Scientist: How does a binder cover a site that mixes aromatic rings, acidic side chains and a glycine-rich loop? The target is a YecR-like lipoprotein from Pseudomonadota.

Target sequence: MKKTTISLAFISILLGGCSTTKDWSATGGSKADGVIRLSYEFGQFELPQVSEEQAILLAARRCAVWGYTHAEAFGGMTKQCNMPDGFGGCSNWIVTKEYQCTGSTAQ

Starting 80-residue minibinder: SVEVLKAKNFTIRIDDDGKVFVRADSERVAERVLRIIERQAKEIEVLRFRTNDGLPAFIAKVSKEDARKVRRKFRRVVAQ

The predicted pose of the binder on its target:
Amino acid sequence: MKKTTISLAFISILLGGCSTTKDWSATGGSKADGVIRLSYEFGQFELPQVSEEQAILLAARRCAVWGYTHAEAFGGMTKQCNMPDGFGGCSNWIVTKEYQCTGSTAQ
Amino acid sequence: SVEVLKAKNFTIRIDDDGKVFVRADSERVAERVLRIIERQAKEIEVLRFRTNDGLPAFIAKVSKEDARKVRRKFRRVVAQ
Repeated sequence: MKKTTISLAFISILLGGCSTTKDWSATGGSKADGVIRLSYEFGQFELPQVSEEQAILLAARRCAVWGYTHAEAFGGMTKQCNMPDGFGGCSNWIVTKEYQCTGSTAQ
Repeated sequence: SVEVLKAKNFTIRIDDDGKVFVRADSERVAERVLRIIERQAKEIEVLRFRTNDGLPAFIAKVSKEDARKVRRKFRRVVAQ
């Protein structure tokens, strides 16, 4: 009886996952192509929550350093294993989203 | 996914949602590339601008279906 109660609490923690707010950060790009790459990481017990508004503002700010006025999401998200778990699975993922810099102040 | 095709005098990037980015070495090349895209698409929206090093560029929006036609056409154009 006592160990059954402990097991239920343990299973609930593992199965439920933790909702975790993640911020996009600039992890790469190409000045020649006007591309900004943003990424976040999450672990196998996390339910990541991200903001498109935070992403677009960050991408636009990085594009502005190069003299562009806007950023447009281009392509989709990619998800890649960042850290294997040692059992053929993954313990940490990295998610990447690409933004194309557009517009200029000099026409 | 994004397909990137590089020719001698222009670069084109095409995603699955119908967004198309082009950077060209000259205005004449950019306009030629735009005309080729226009022939593949029923409807198109275009925004022209300049890259940070001053080259002509544009972003175009077409339908998802027409994006497949654009990809096929430019694979042939770039392959020569």

Colleague: It has to suit both greasy and polar surfaces. All structures and binding outcomes here are computed from modelled interfaces, not measured.

Scientist: How does R to D at binder position 23 look for binding?

Colleague: Poor; predicted binding deteriorates. R23, on strand 3, only grazes the target's A32 and D33. The variant has no reliable placement, perhaps because aspartate repels D33.

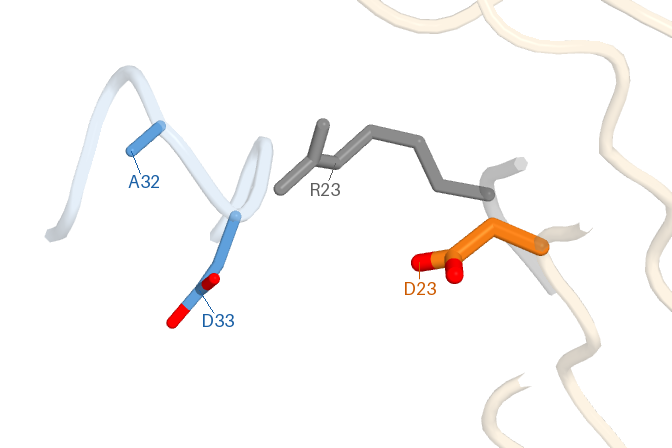
R to D at position 23, with the old side chain gray, the new one orange, and target A32 and D33 blue. Each close-up shows one of several predicted models, with close polar atoms joined by dashes; a bond that most other predictions lack is treated as absent in the text.

Scientist: True or false: F to T at position 49 strengthens binding.

Colleague: False; predicted binding gets far weaker, with no dependable pose. F49, on strand 4, lies against the target's Y68, T102 and G103, a surface threonine is probably too small to cover.

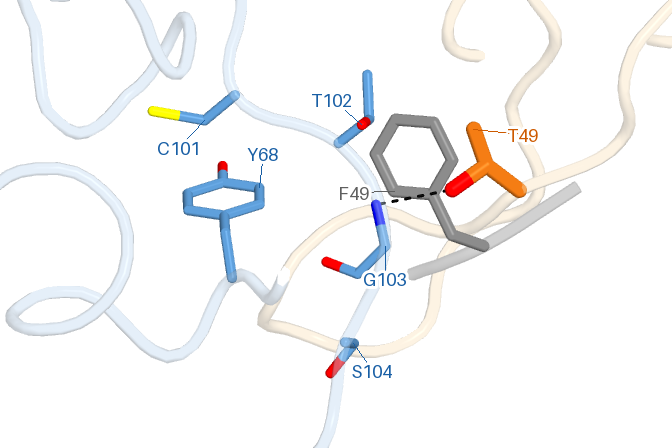
F to T at position 49, near target Y68, T102 and G103.

Scientist: Real talk, is F to V at position 21 bad news?

Colleague: Yes, predicted binding suffers badly, and the placement becomes uncertain. F21, on strand 3, rests on the target's F74 and Q100. Valine keeps the greasiness but presumably lacks the ring's reach.

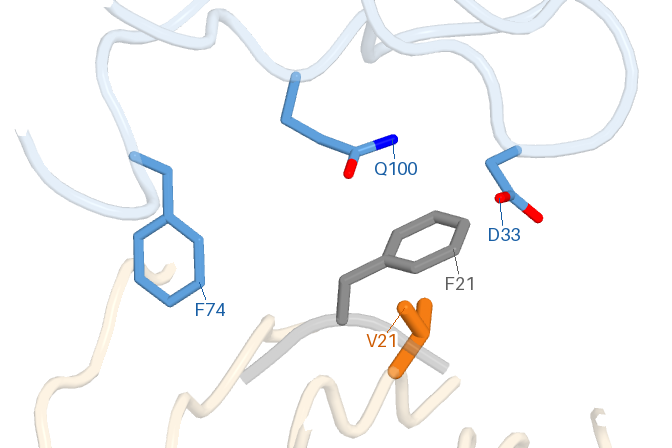
F to V at position 21, near target F74 and Q100.

Scientist: How does I to V at position 14 look?

Colleague: Unremarkable, with predicted binding about unchanged. Either strand 2 residue just brushes the target's F74. Binder S1 gains a backbone hydrogen bond with target G75, to no evident benefit.

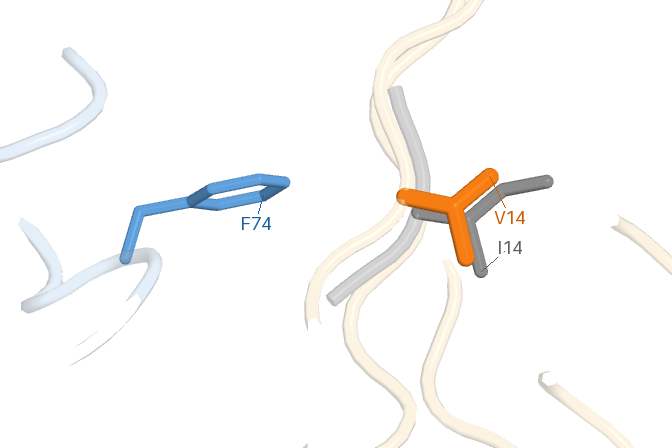
I to V at position 14, near target F74.

Scientist: True or false: R to L at position 13 helps.

Colleague: False; modelled binding gets much weaker, without a convincing pose. From strand 2, R13 leans on the target's F74, forms a salt bridge with E98 and hydrogen-bonds to Q100. Leucine can supply neither polar interaction, which likely explains the loss.

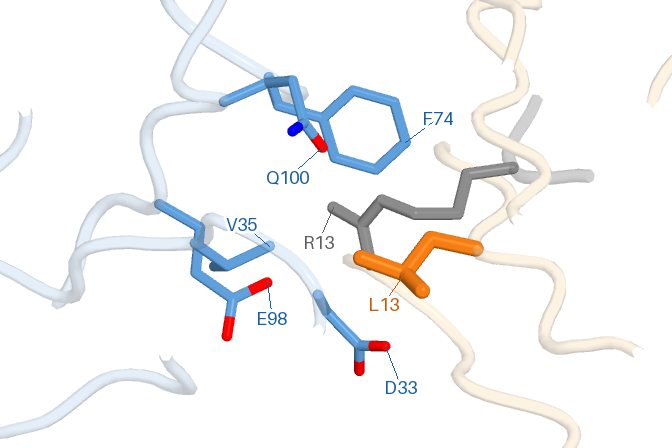
R to L at position 13, near target F74, E98 and Q100.

Scientist: Is F to V at position 49, with K to G at position 61, bad news?

Colleague: Yes, predicted binding falls sharply, and no clear pose emerges. The ring against target Y68 is gone again. K61 has no steady target contact, but glycine could loosen strand 5, so either change may contribute.

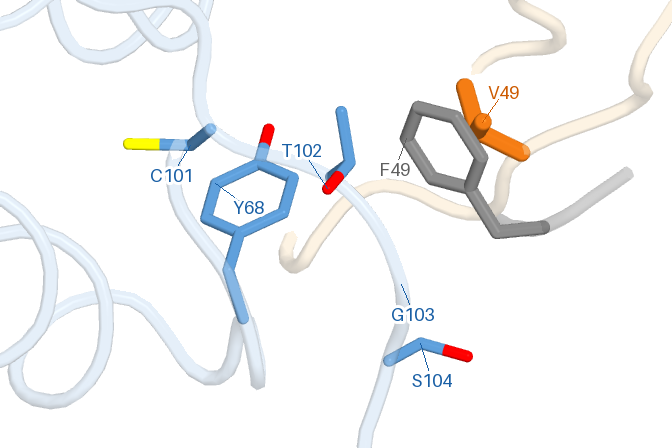
F to V at position 49, near target Y68, T102 and G103.

Scientist: How about R to M at position 48 with F to Y at position 49?

Colleague: Poor; predicted binding deteriorates and the pose is uncertain, so the start remains the template. R48 has no lasting target contact. Tyrosine's hydroxyl may fit badly where F49 sits, though the pairing prevents assigning blame.

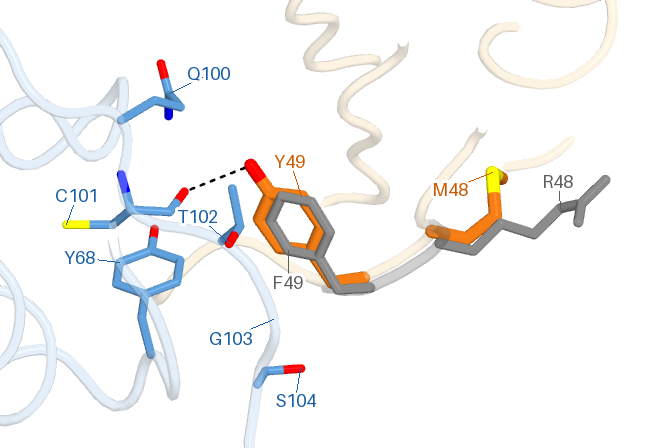
R to M at position 48 and F to Y at position 49, with target Y68 and T102.

Scientist: True or false: I to L at position 59 strengthens binding.

Colleague: True, predicted binding improves greatly, and this becomes the template. On strand 5, isoleucine meets the target's E72, F74 and T102, while leucine meets E72 and T102. The contacts don't explain the gain; leucine's different branching may simply fit better.

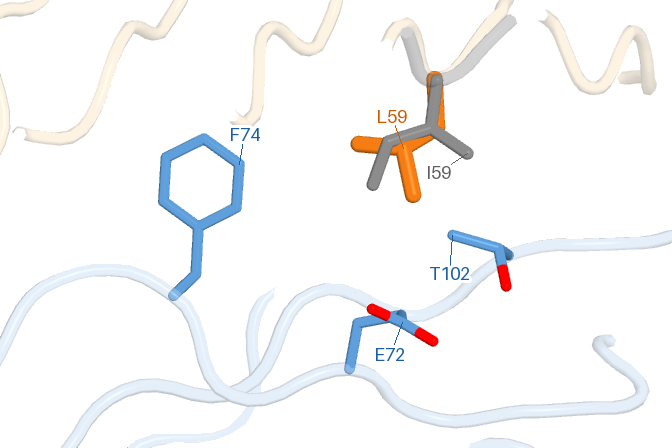
I to L at position 59, near target E72, F74 and T102.

Scientist: Frankly, is K to E at position 6 bad news?

Colleague: Yes, expected binding suffers. Neither residue on strand 1 steadily touches the target, so contacts offer no explanation. Reversing the charge might disfavor this acidic site from a distance.

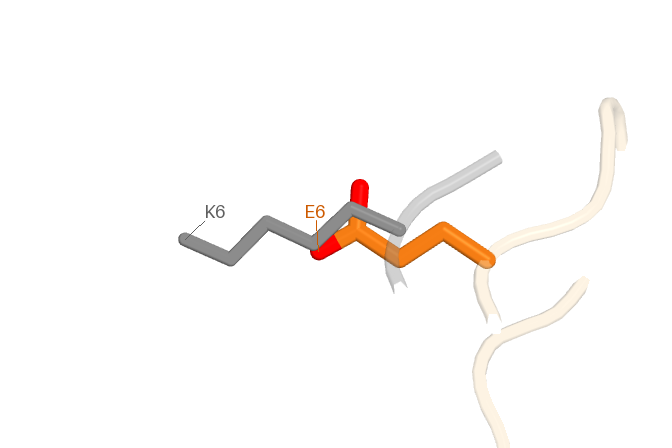
K to E at position 6, with no target residue close enough to draw.

Scientist: How do L to F at position 5 and N to A at position 52 look?

Colleague: Promising: predicted binding improves, and both enter the template. Position 5 still makes no steady target contact. In its loop, A52 keeps asparagine's packing against target K31 and Y68 and its backbone hydrogen bond to Y68. Binder F21 picks up target D33, while binder L59 loses target E72. Neither change can be credited alone.

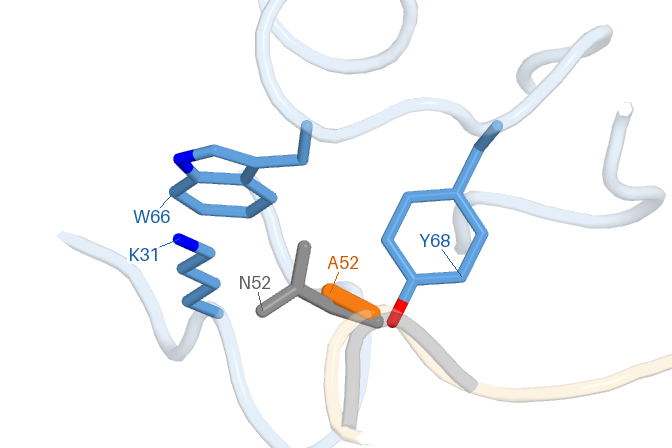
N to A at position 52, near target K31, W66 and Y68.

Scientist: True or false: R to L at position 13 with D to V at position 15 helps.

Colleague: False; predicted binding gets far weaker, with no trustworthy placement. Arginine's polar links are again removed, which could suffice. Also replaced is D15, on strand 2, which contacts target F74 and G75 and hydrogen-bonds to G75's backbone.

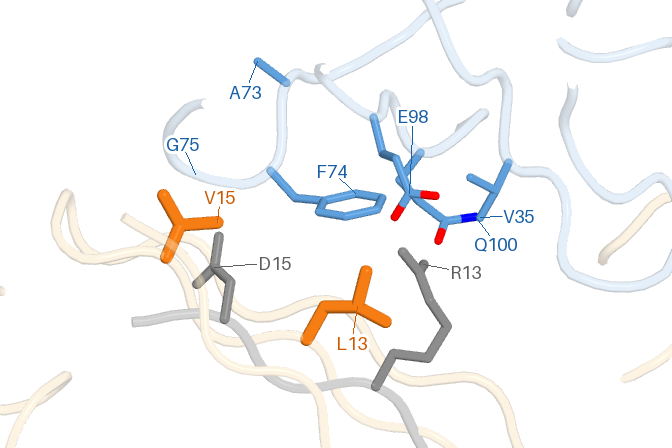
R to L at position 13 and D to V at position 15, near target F74, G75 and E98.

Scientist: Is D to G at position 15, with R to Y at position 48, bad news?

Colleague: No, the prediction is neutral, so the template stays. Position 48 remains without steady contact. Glycine gives up aspartate's hydrogen bond, but binder D16 and D17 now bond to the backbones of target G76 and G75, respectively, and binder R13 reaches target V35. These gains may offset the loss.

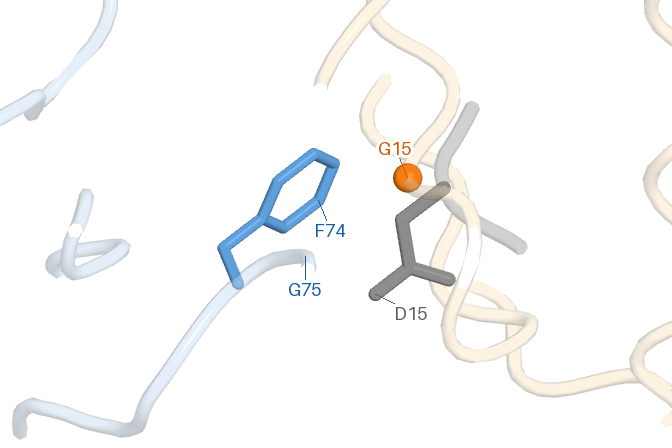
D to G at position 15, near target F74 and G75.

Scientist: How does T to I at position 11 look with D to G at position 15?

Colleague: Promising: computed binding improves, and both join the template. The same contacts appear at binder R13, D16 and D17, while position 11, on strand 2, only skims target D33 either way. Isoleucine may stabilize the strand, but contacts don't explain why this pairing fares better.

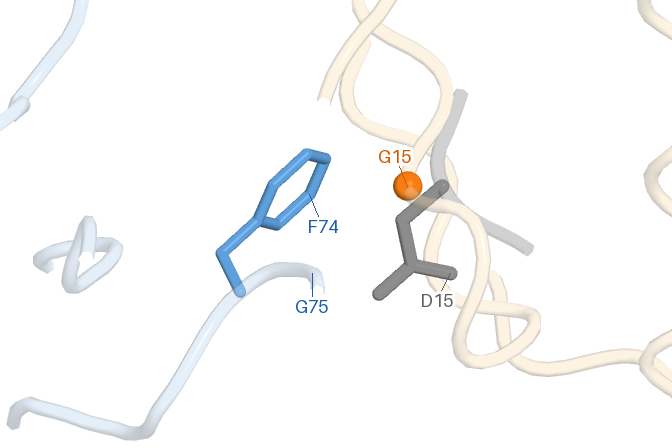
D to G at position 15, beside target F74 and G75.

Scientist: True or false: F to E at position 21 with R to K at position 23 strengthens binding.

Colleague: False; predicted binding gets far weaker, and the pose is unresolved. In the template, F21 covers the target's D33, F74 and Q100, and R23 forms a salt bridge with D33. Lysine keeps the charge, so an acid replacing the ring near D33 seems the likelier cause, though it isn't isolated.

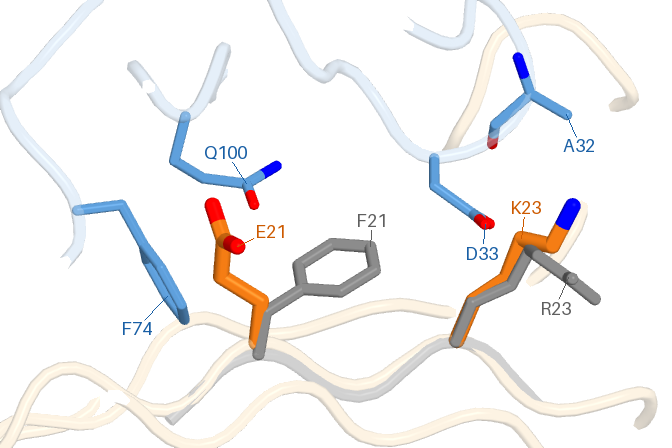
F to E at position 21 and R to K at position 23, laid onto the template's pose, near target D33, F74 and Q100.

Scientist: Are G to A at position 15 and D to E at position 17 bad news?

Colleague: No, predicted binding is about level, and neither is kept. A15 settles against target F74, and E17 preserves the loop's bond to target G75. Perhaps cancelling that added packing, binder R13 loses target V35 and binder D16 loses its bond to target G76.

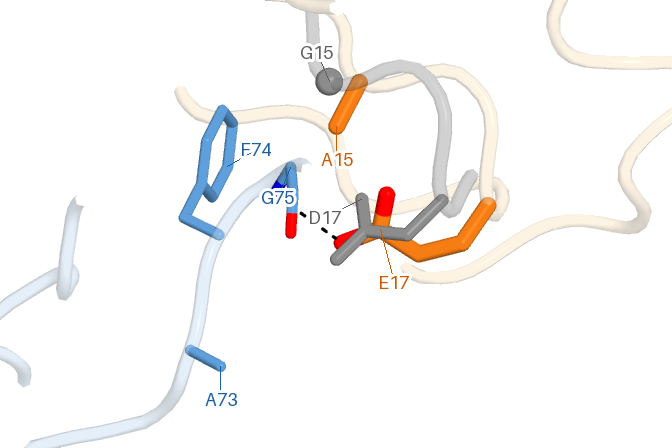
G to A at position 15 and D to E at position 17, near target F74 and G75.

Scientist: How do D to N at position 16 and A to V at position 52 look?

Colleague: Unremarkable, with modelled binding essentially unchanged, so the template holds. N16 drops the bond to target G76, while V52 keeps alanine's contacts and adds target G67. Binder S1 gains a backbone bond with target G75, but binder F49 loses target Y68. The trades appear to balance.

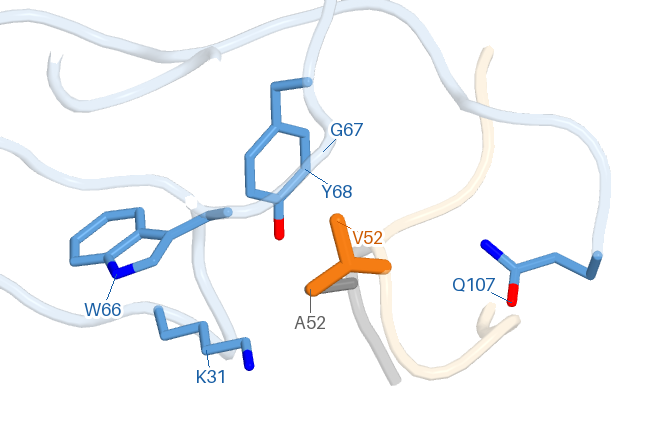
A to V at position 52, near target K31, G67 and Y68.

Scientist: Which design is best overall?

Colleague: The one carrying F5, I11, G15, A52 and L59. It is predicted to bind far better than the start, with a confidently modelled interface.

Its sequence: SVEVFKAKNFIIRIGDDGKVFVRADSERVAERVLRIIERQAKEIEVLRFRTADGLPAFLAKVSKEDARKVRRKFRRVVAQ

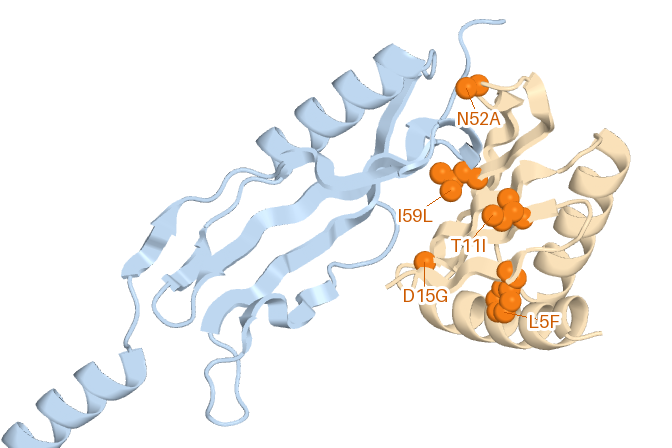
The whole complex, target pale blue and binder pale orange, with side chains that differ from the start as orange spheres.

Scientist: So what does this target want from a binder?

Colleague: The predictions favor a sheet with a hydrophobic center: F21 against target F74 and Q100, F49 against target Y68, T102 and G103, and leucine rather than isoleucine at position 59, beside target T102. Around it, positive side chains meet the target's acids: R13 pairs with E98, R23 with D33, and K19 and K61 with E72.

The edges look more tolerant. With glycine at position 15, binder D16 and D17 bond to the backbone of the target's glycine loop, and position 52 holds target Y68 through its own backbone with various side chains. The predictions discourage shrinking F21 or F49, trading R13 for leucine, and putting acids at positions 6 or 23.